# Shaping an antibody against UPF0250 protein CL799_03335

A phenylalanine ends the chain of UPF0250 protein CL799_03335, a target from Gammaproteobacteria. Its ring joins methionine and leucine side chains in a nonpolar patch on the target's strands, flanked by basic residues.

Target sequence: MNKESLLEYPTEFPIKALGRKHPDFREHVLKVIAIHAQFDNENDVREQISSNGNFISVTVTFMAENQEQVDSIYQSLHEHELVLMVF

Starting antibody Fv: VH: EVQLVESGGGLVQPGGSLRLSCAASGFTSDHYITHWVRQAPGKGLEWVASIWASEDRTSYADSVKGRFTISADTSKNTAYLQMNSLRAEDTAVYYCARSEPSPPYYYRGIDYWGQGTLVTVSS VL: DIQMTQSPSSLSASVGDRVTITCRASQSVDGLVAWYQQKPGKAPKLLIYSASYLQSGVPSRFSGSRSGTDFTLTISSLQPEDFATYYCQQADFLDLIFTFGQGTKVEIK

Co-folded model of the target and the binder:
């Protein structure tokens, strides 16, 4: 694995999950991330809807402590059936 | 070795139709987004259309919406661009290109490109 | 739709010069911006992805950065093989839309 993203931890880190429209998508994404990180549901979370209304993204910005934490969040989100892409 | 090979370009009259093909080989997964990107003579790159076949998603630039249709035959690892109602301003080199949305941590740009095929729309 | 406004449209430089090209997004984007090099008669070549990550095989004299909606490609010491046209490009996976800047031609002074 390339080491191009050698971040200096701790650091503010945004994670975005993309999925198909689902009434509970936000809740599911936040629950997965909350296993690994702390964040403010009101101030650290942004949601966007696609132009046709068929897709949704949720971005959570949190204070990341190390690369292992970030990788664990990516893996857990990638494994979730509602999540199409994580970036 | 990863390769994308375009075919189907040529000379066509305004109002005519052409179908471009993009044959892919050497790719190790099927999680690709295939793009058509065009470049008019002496001009910059213009995104035309994309298909994310595994997610049944297609998208088009406003300039071609309603006239062009992107499709894929995953069993042949080939994408197509059906171009109808062609106009002089559609004259360009058309590139087939691919993005991988994998691994789950990064967008890696459009890292695979074909050689391009020329489409000329002229009376 | 997001527009990517690239500047300058062209520049002249000498071997060894530091070159900076800027691309401005018309609205906030996620930093999913890539930079490409294109030589005449050739397909574009990916240089930088996700604003600042160097593609494998690309010389370290190329770098990318972001400040808000401004994205910058820098060539720290221009080499003869770097005379080409450069494009920025943003990706929007929510709507599956991709947008290129207008391009910057880098010419020999």

All structures and outcomes here are computed rather than measured, with each mutation's effect deduced from how a model rates the predicted interface. Antibody residues are marked heavy or light, and numbering is sequential along each chain. Every mutation is made in the working design, the best so far, which is initially the starting Fv.

## Heavy P104G

Problem: What happens when a rigid CDR-H3 proline becomes glycine?

Solution: Predicted affinity is about the same. Proline rests against target H78, whereas glycine hydrogen-bonds to it through the backbone, and heavy Y106 gains contact with target Y74. These gains may offset the lost ring. The working design keeps proline.

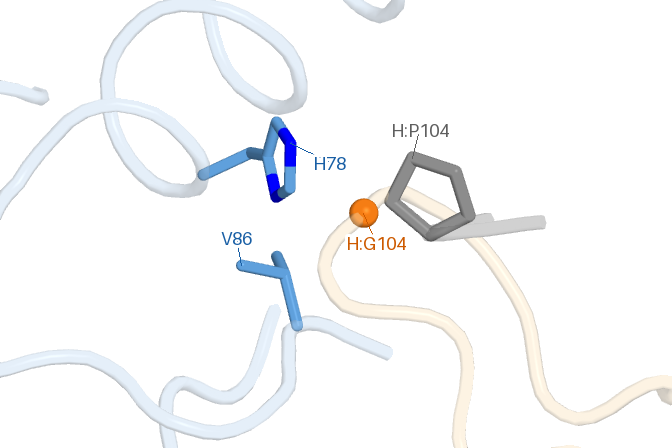
Heavy P104G is shown with the old side chain in gray, the new residue in orange, and target H78 and V86 in blue. Only one of the repeated predictions is pictured each time, with dashes for its possible hydrogen bonds; the discussion ignores those that don't recur across predictions.

## Heavy R57M

Problem: How does methionine compare with arginine in CDR-H2?

Solution: It leaves predicted affinity essentially level. Both side chains lie against target F55, suggesting that this contact needs no positive charge. Added packing elsewhere, including heavy I33 on target M85, brings no clear benefit, and arginine stays.

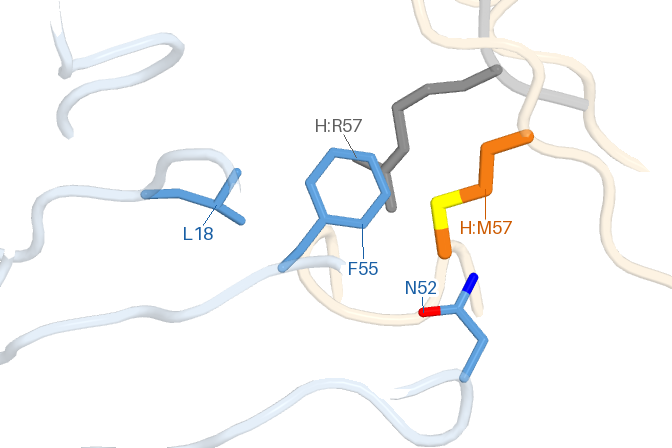
Heavy R57M appears with target L18, N52 and F55.

## Heavy E55D

Problem: What follows from shortening this CDR-H2 acid by one carbon?

Solution: Predicted affinity is lower. Aspartate retains the salt bridge to target R20 but loses glutamate's backbone hydrogen bond to it and the packing against target L84. Heavy P104 also leaves target H78. Reach appears to matter alongside charge, so glutamate remains.

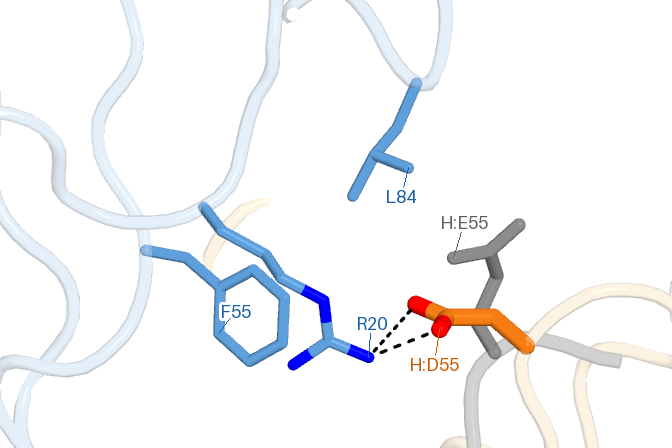
Heavy E55D is drawn with target R20, F55 and L84.

## Heavy S102E

Problem: What does an acid do in place of this CDR-H3 serine?

Solution: Predicted affinity hardly moves. Neither residue makes a steady contact with the target. Nearby, heavy Y105 gains a hydrogen bond to target D71 while heavy P104 loses target H78, perhaps an even trade. The mutation is set aside.

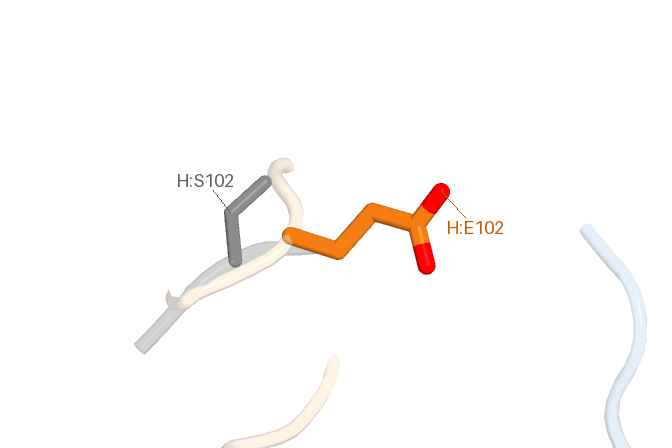
Heavy S102E is shown with no target residue near enough to draw.

## Light L94Q

Problem: How does the design respond when a CDR-L3 leucine becomes polar glutamine?

Solution: Its predicted affinity is far lower. Leucine nestles among target Q48, I49, S50, F55 and I56. Glutamine hydrogen-bonds to target S57 and the Q48 backbone but gives up target I49, F55 and I56. The new bonds probably cannot repay the lost nonpolar packing. Leucine stays.

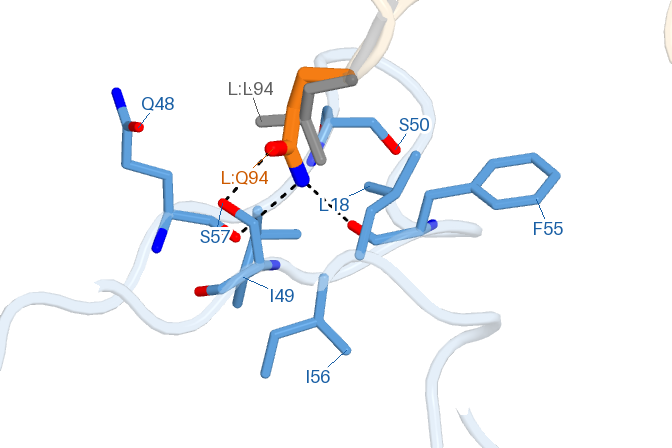
Light L94Q appears among target Q48, I49, S50, F55, I56 and S57.

## Light F93I

Problem: What if branched isoleucine replaces this CDR-L3 ring?

Solution: The two designs have similar predicted affinity. Isoleucine keeps contact with target F87 and exchanges target M85 for L18, while heavy Y106 picks up target V86. The patch seems to accept either nonpolar shape. The working design retains phenylalanine.

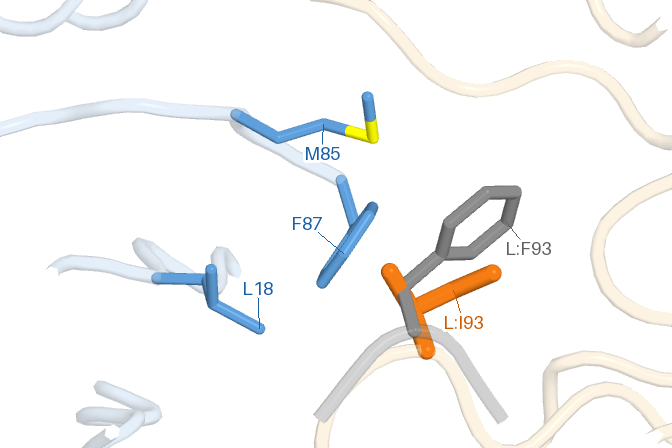
Light F93I is shown beside target L18, M85 and F87.

## Light L94Y

Problem: How does tyrosine fare in place of the CDR-L3 leucine?

Solution: It gives much lower predicted affinity. Tyrosine touches target L18, S50 and S57, hydrogen-bonding to the last, but loses target Q48, I49, F55 and I56. The binder shifts, and light D95 loses its bond to the target S51 backbone. The ring may be too bulky for leucine's niche, and it is not kept.

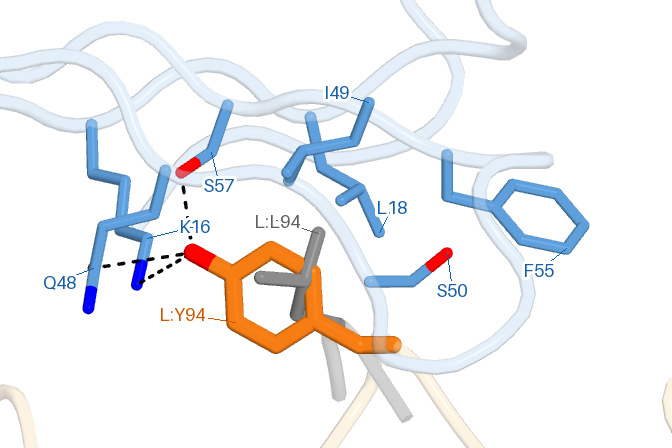
Light L94Y is drawn with target residues including L18, S50, F55 and S57.

## Heavy Y105L

Problem: What comes of swapping this CDR-H3 tyrosine for leucine?

Solution: Little changes in predicted affinity. Leucine still meets target Y74, though not D71. Heavy Y106 also reaches target Y74, while heavy P104 leaves target H78. Nonpolar bulk may be enough here, but with no clear gain, tyrosine stays.

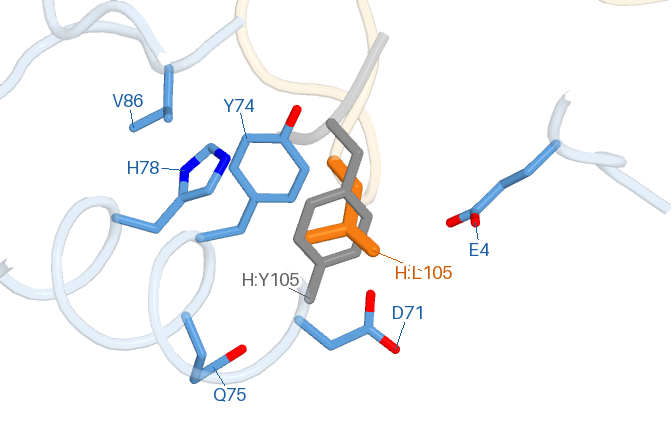
Heavy Y105L appears with target residues including D71, Y74 and H78.

## Light G31N

Problem: What happens when a CDR-L1 glycine acquires an asparagine side chain?

Solution: Predicted affinity is higher, and this becomes the working design. Glycine has no steady partner, whereas asparagine lies against target P14. Light D30 also reaches target P14, light L32 meets target K16, and heavy Y106 meets target Y74. Filling a small gap may help the surrounding loops settle onto the target.

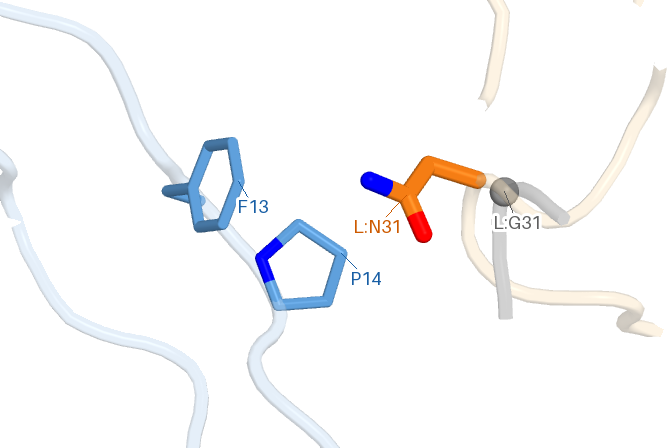
Light G31N is shown with target F13 and P14, the old binder laid onto the new pose.

## Light Y53S

Problem: With light N31 in place, what does trimming a CDR-L2 tyrosine to serine do?

Solution: It lowers predicted affinity. In the working design, tyrosine touches target K3, S5, F13 and Q67 and hydrogen-bonds to the last. Serine holds none of these contacts, and light D30 and N31 both lose target P14. A hydroxyl apparently cannot substitute without the ring's reach and surface. Tyrosine is retained.

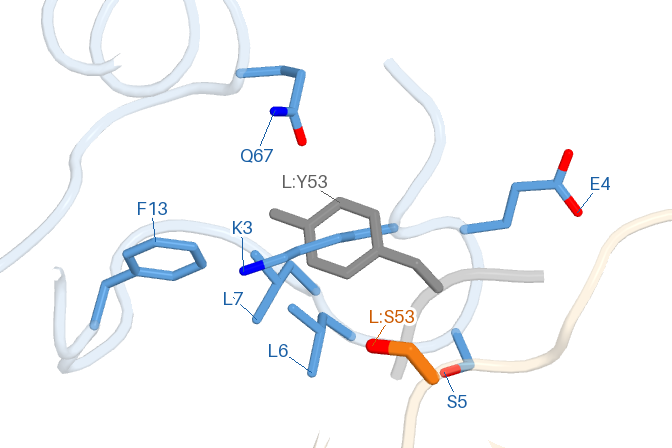
Light Y53S appears with target residues including K3, S5, F13 and Q67.

## Heavy Y106L

Problem: How does leucine compare with tyrosine at this CDR-H3 position?

Solution: Predicted affinity comes out lower. Leucine preserves the contact with target Y74 but loses target K3. The longer aromatic side chain probably helps span the target's helix and amino-terminal loop, and the working design keeps it.

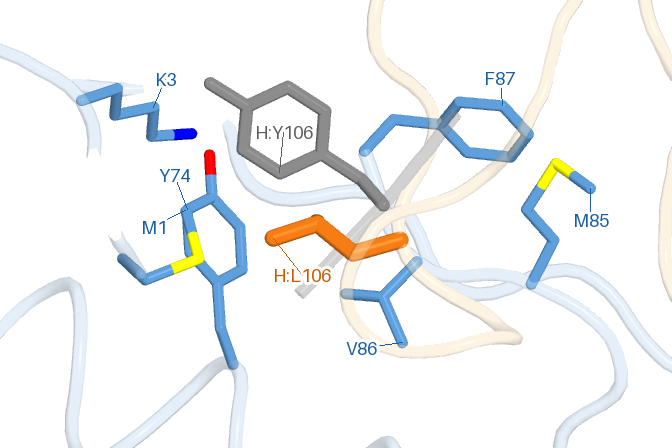
Heavy Y106L is drawn with target residues including K3 and Y74.

## Heavy P104G with light N31 present

Problem: What does the CDR-H3 glycine mutation do in the current working design?

Solution: This time predicted affinity is lower. Proline now rests on target Q75, and glycine finds no lasting partner. Light Y53 also loses target F13, and light L54 loses its backbone bond with target E4. Proline stays, its stiffness perhaps supporting these distant contacts. A mutation's effect can depend on its background.

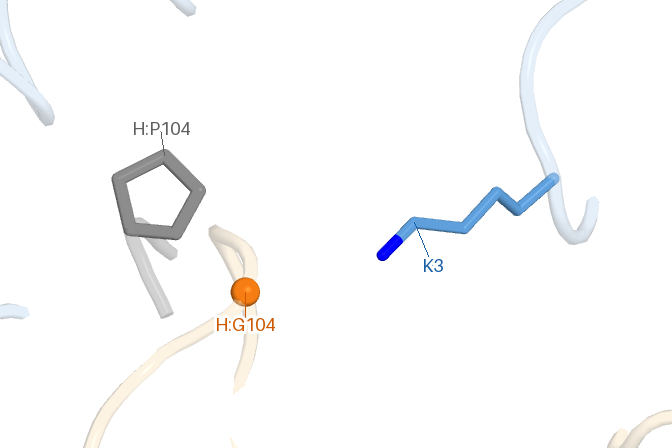
Heavy P104G is shown with target K3, the old binder overlaid on the new pose.

## Heavy S102P

Problem: What if proline replaces the CDR-H3 serine?

Solution: The result is far lower predicted affinity. Unlike serine, proline reaches target M85 and F87, but the binder shifts. Heavy W52, Y106 and Y107 lose target L18, Y74 and F87, respectively. Since glutamate is tolerated in the starting design, proline's backbone constraint is a plausible cause. Serine remains.

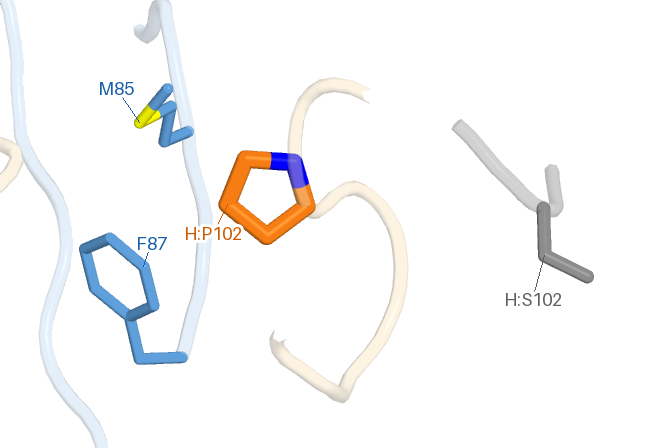
Heavy S102P appears with target M85 and F87, the old binder superposed on the new pose.

## Heavy Y105N

Problem: How does small, polar asparagine serve in place of this CDR-H3 tyrosine?

Solution: Predicted affinity is lower with asparagine. It loses target Y74 and only grazes target V86. Farther away, light S52 loses target L6 and L7, and light Y53 loses target F13. Given the earlier tolerance of leucine, nonpolar bulk seems useful here, although the backgrounds differ. Tyrosine is kept.

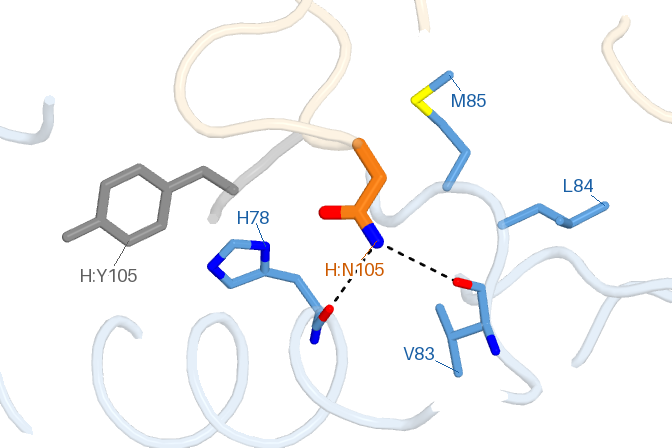
Heavy Y105N is shown with target H78, V83, L84 and M85, the old binder laid over the new pose.

## Heavy R57Y

Problem: What does tyrosine do in place of the CDR-H2 arginine?

Solution: It yields higher predicted affinity and joins the working design. Tyrosine, like arginine, lies against target F55. Heavy W52 gains target L84 and heavy E55 gains target F55, although heavy Y105 leaves target Y74. Methionine makes little difference in the starting design, so aromatic shape may matter more than removal of the charge.

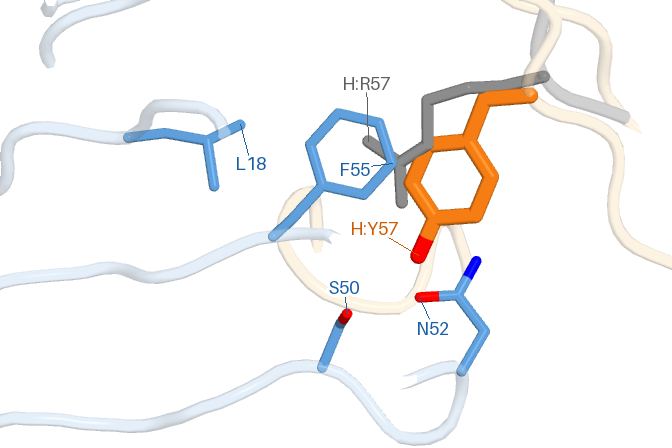
Heavy R57Y appears with target L18, S50, N52 and F55.

## What this target wants

The best design carries light G31N/heavy R57Y, and its predicted affinity is far higher than that of the starting Fv, with a confidently modelled interface.

Final sequence: VH: EVQLVESGGGLVQPGGSLRLSCAASGFTSDHYITHWVRQAPGKGLEWVASIWASEDYTSYADSVKGRFTISADTSKNTAYLQMNSLRAEDTAVYYCARSEPSPPYYYRGIDYWGQGTLVTVSS VL: DIQMTQSPSSLSASVGDRVTITCRASQSVDNLVAWYQQKPGKAPKLLIYSASYLQSGVPSRFSGSRSGTDFTLTISSLQPEDFATYYCQQADFLDLIFTFGQGTKVEIK

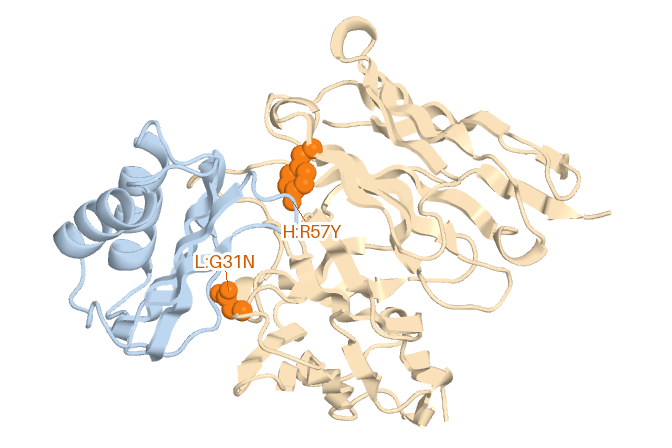
The final complex shows the target in pale blue, the binder in pale orange, and the side chains changed by light G31N/heavy R57Y as orange spheres.

The predictions favor nonpolar cover over the target's strands. Heavy W52 and Y107 and light L32 and F93 share the patch formed by target L18, M85 and F87, with isoleucine tolerated in place of light F93. Beside target F55, the preferred residues are leucine at light 94 and tyrosine at heavy 57. Acids line the edges: heavy E55 pairs with target R20, light D30 pairs with target K16 and R46, and light D95 hydrogen-bonds to target S51.

Toward the target's amino terminus, the models favor light N31 against target P14 and the broad rings of light Y53 and heavy Y106 near target K3. Light S52 and L54 add backbone bonds to target L6 and E4. In CDR-H3, they favor keeping proline at heavy 104 and nonpolar bulk at heavy 105.

The predictions most strongly disfavor glutamine or tyrosine at light 94 and proline at heavy 102. They also argue against shortening heavy E55 or removing the rings of light Y53 and heavy Y106.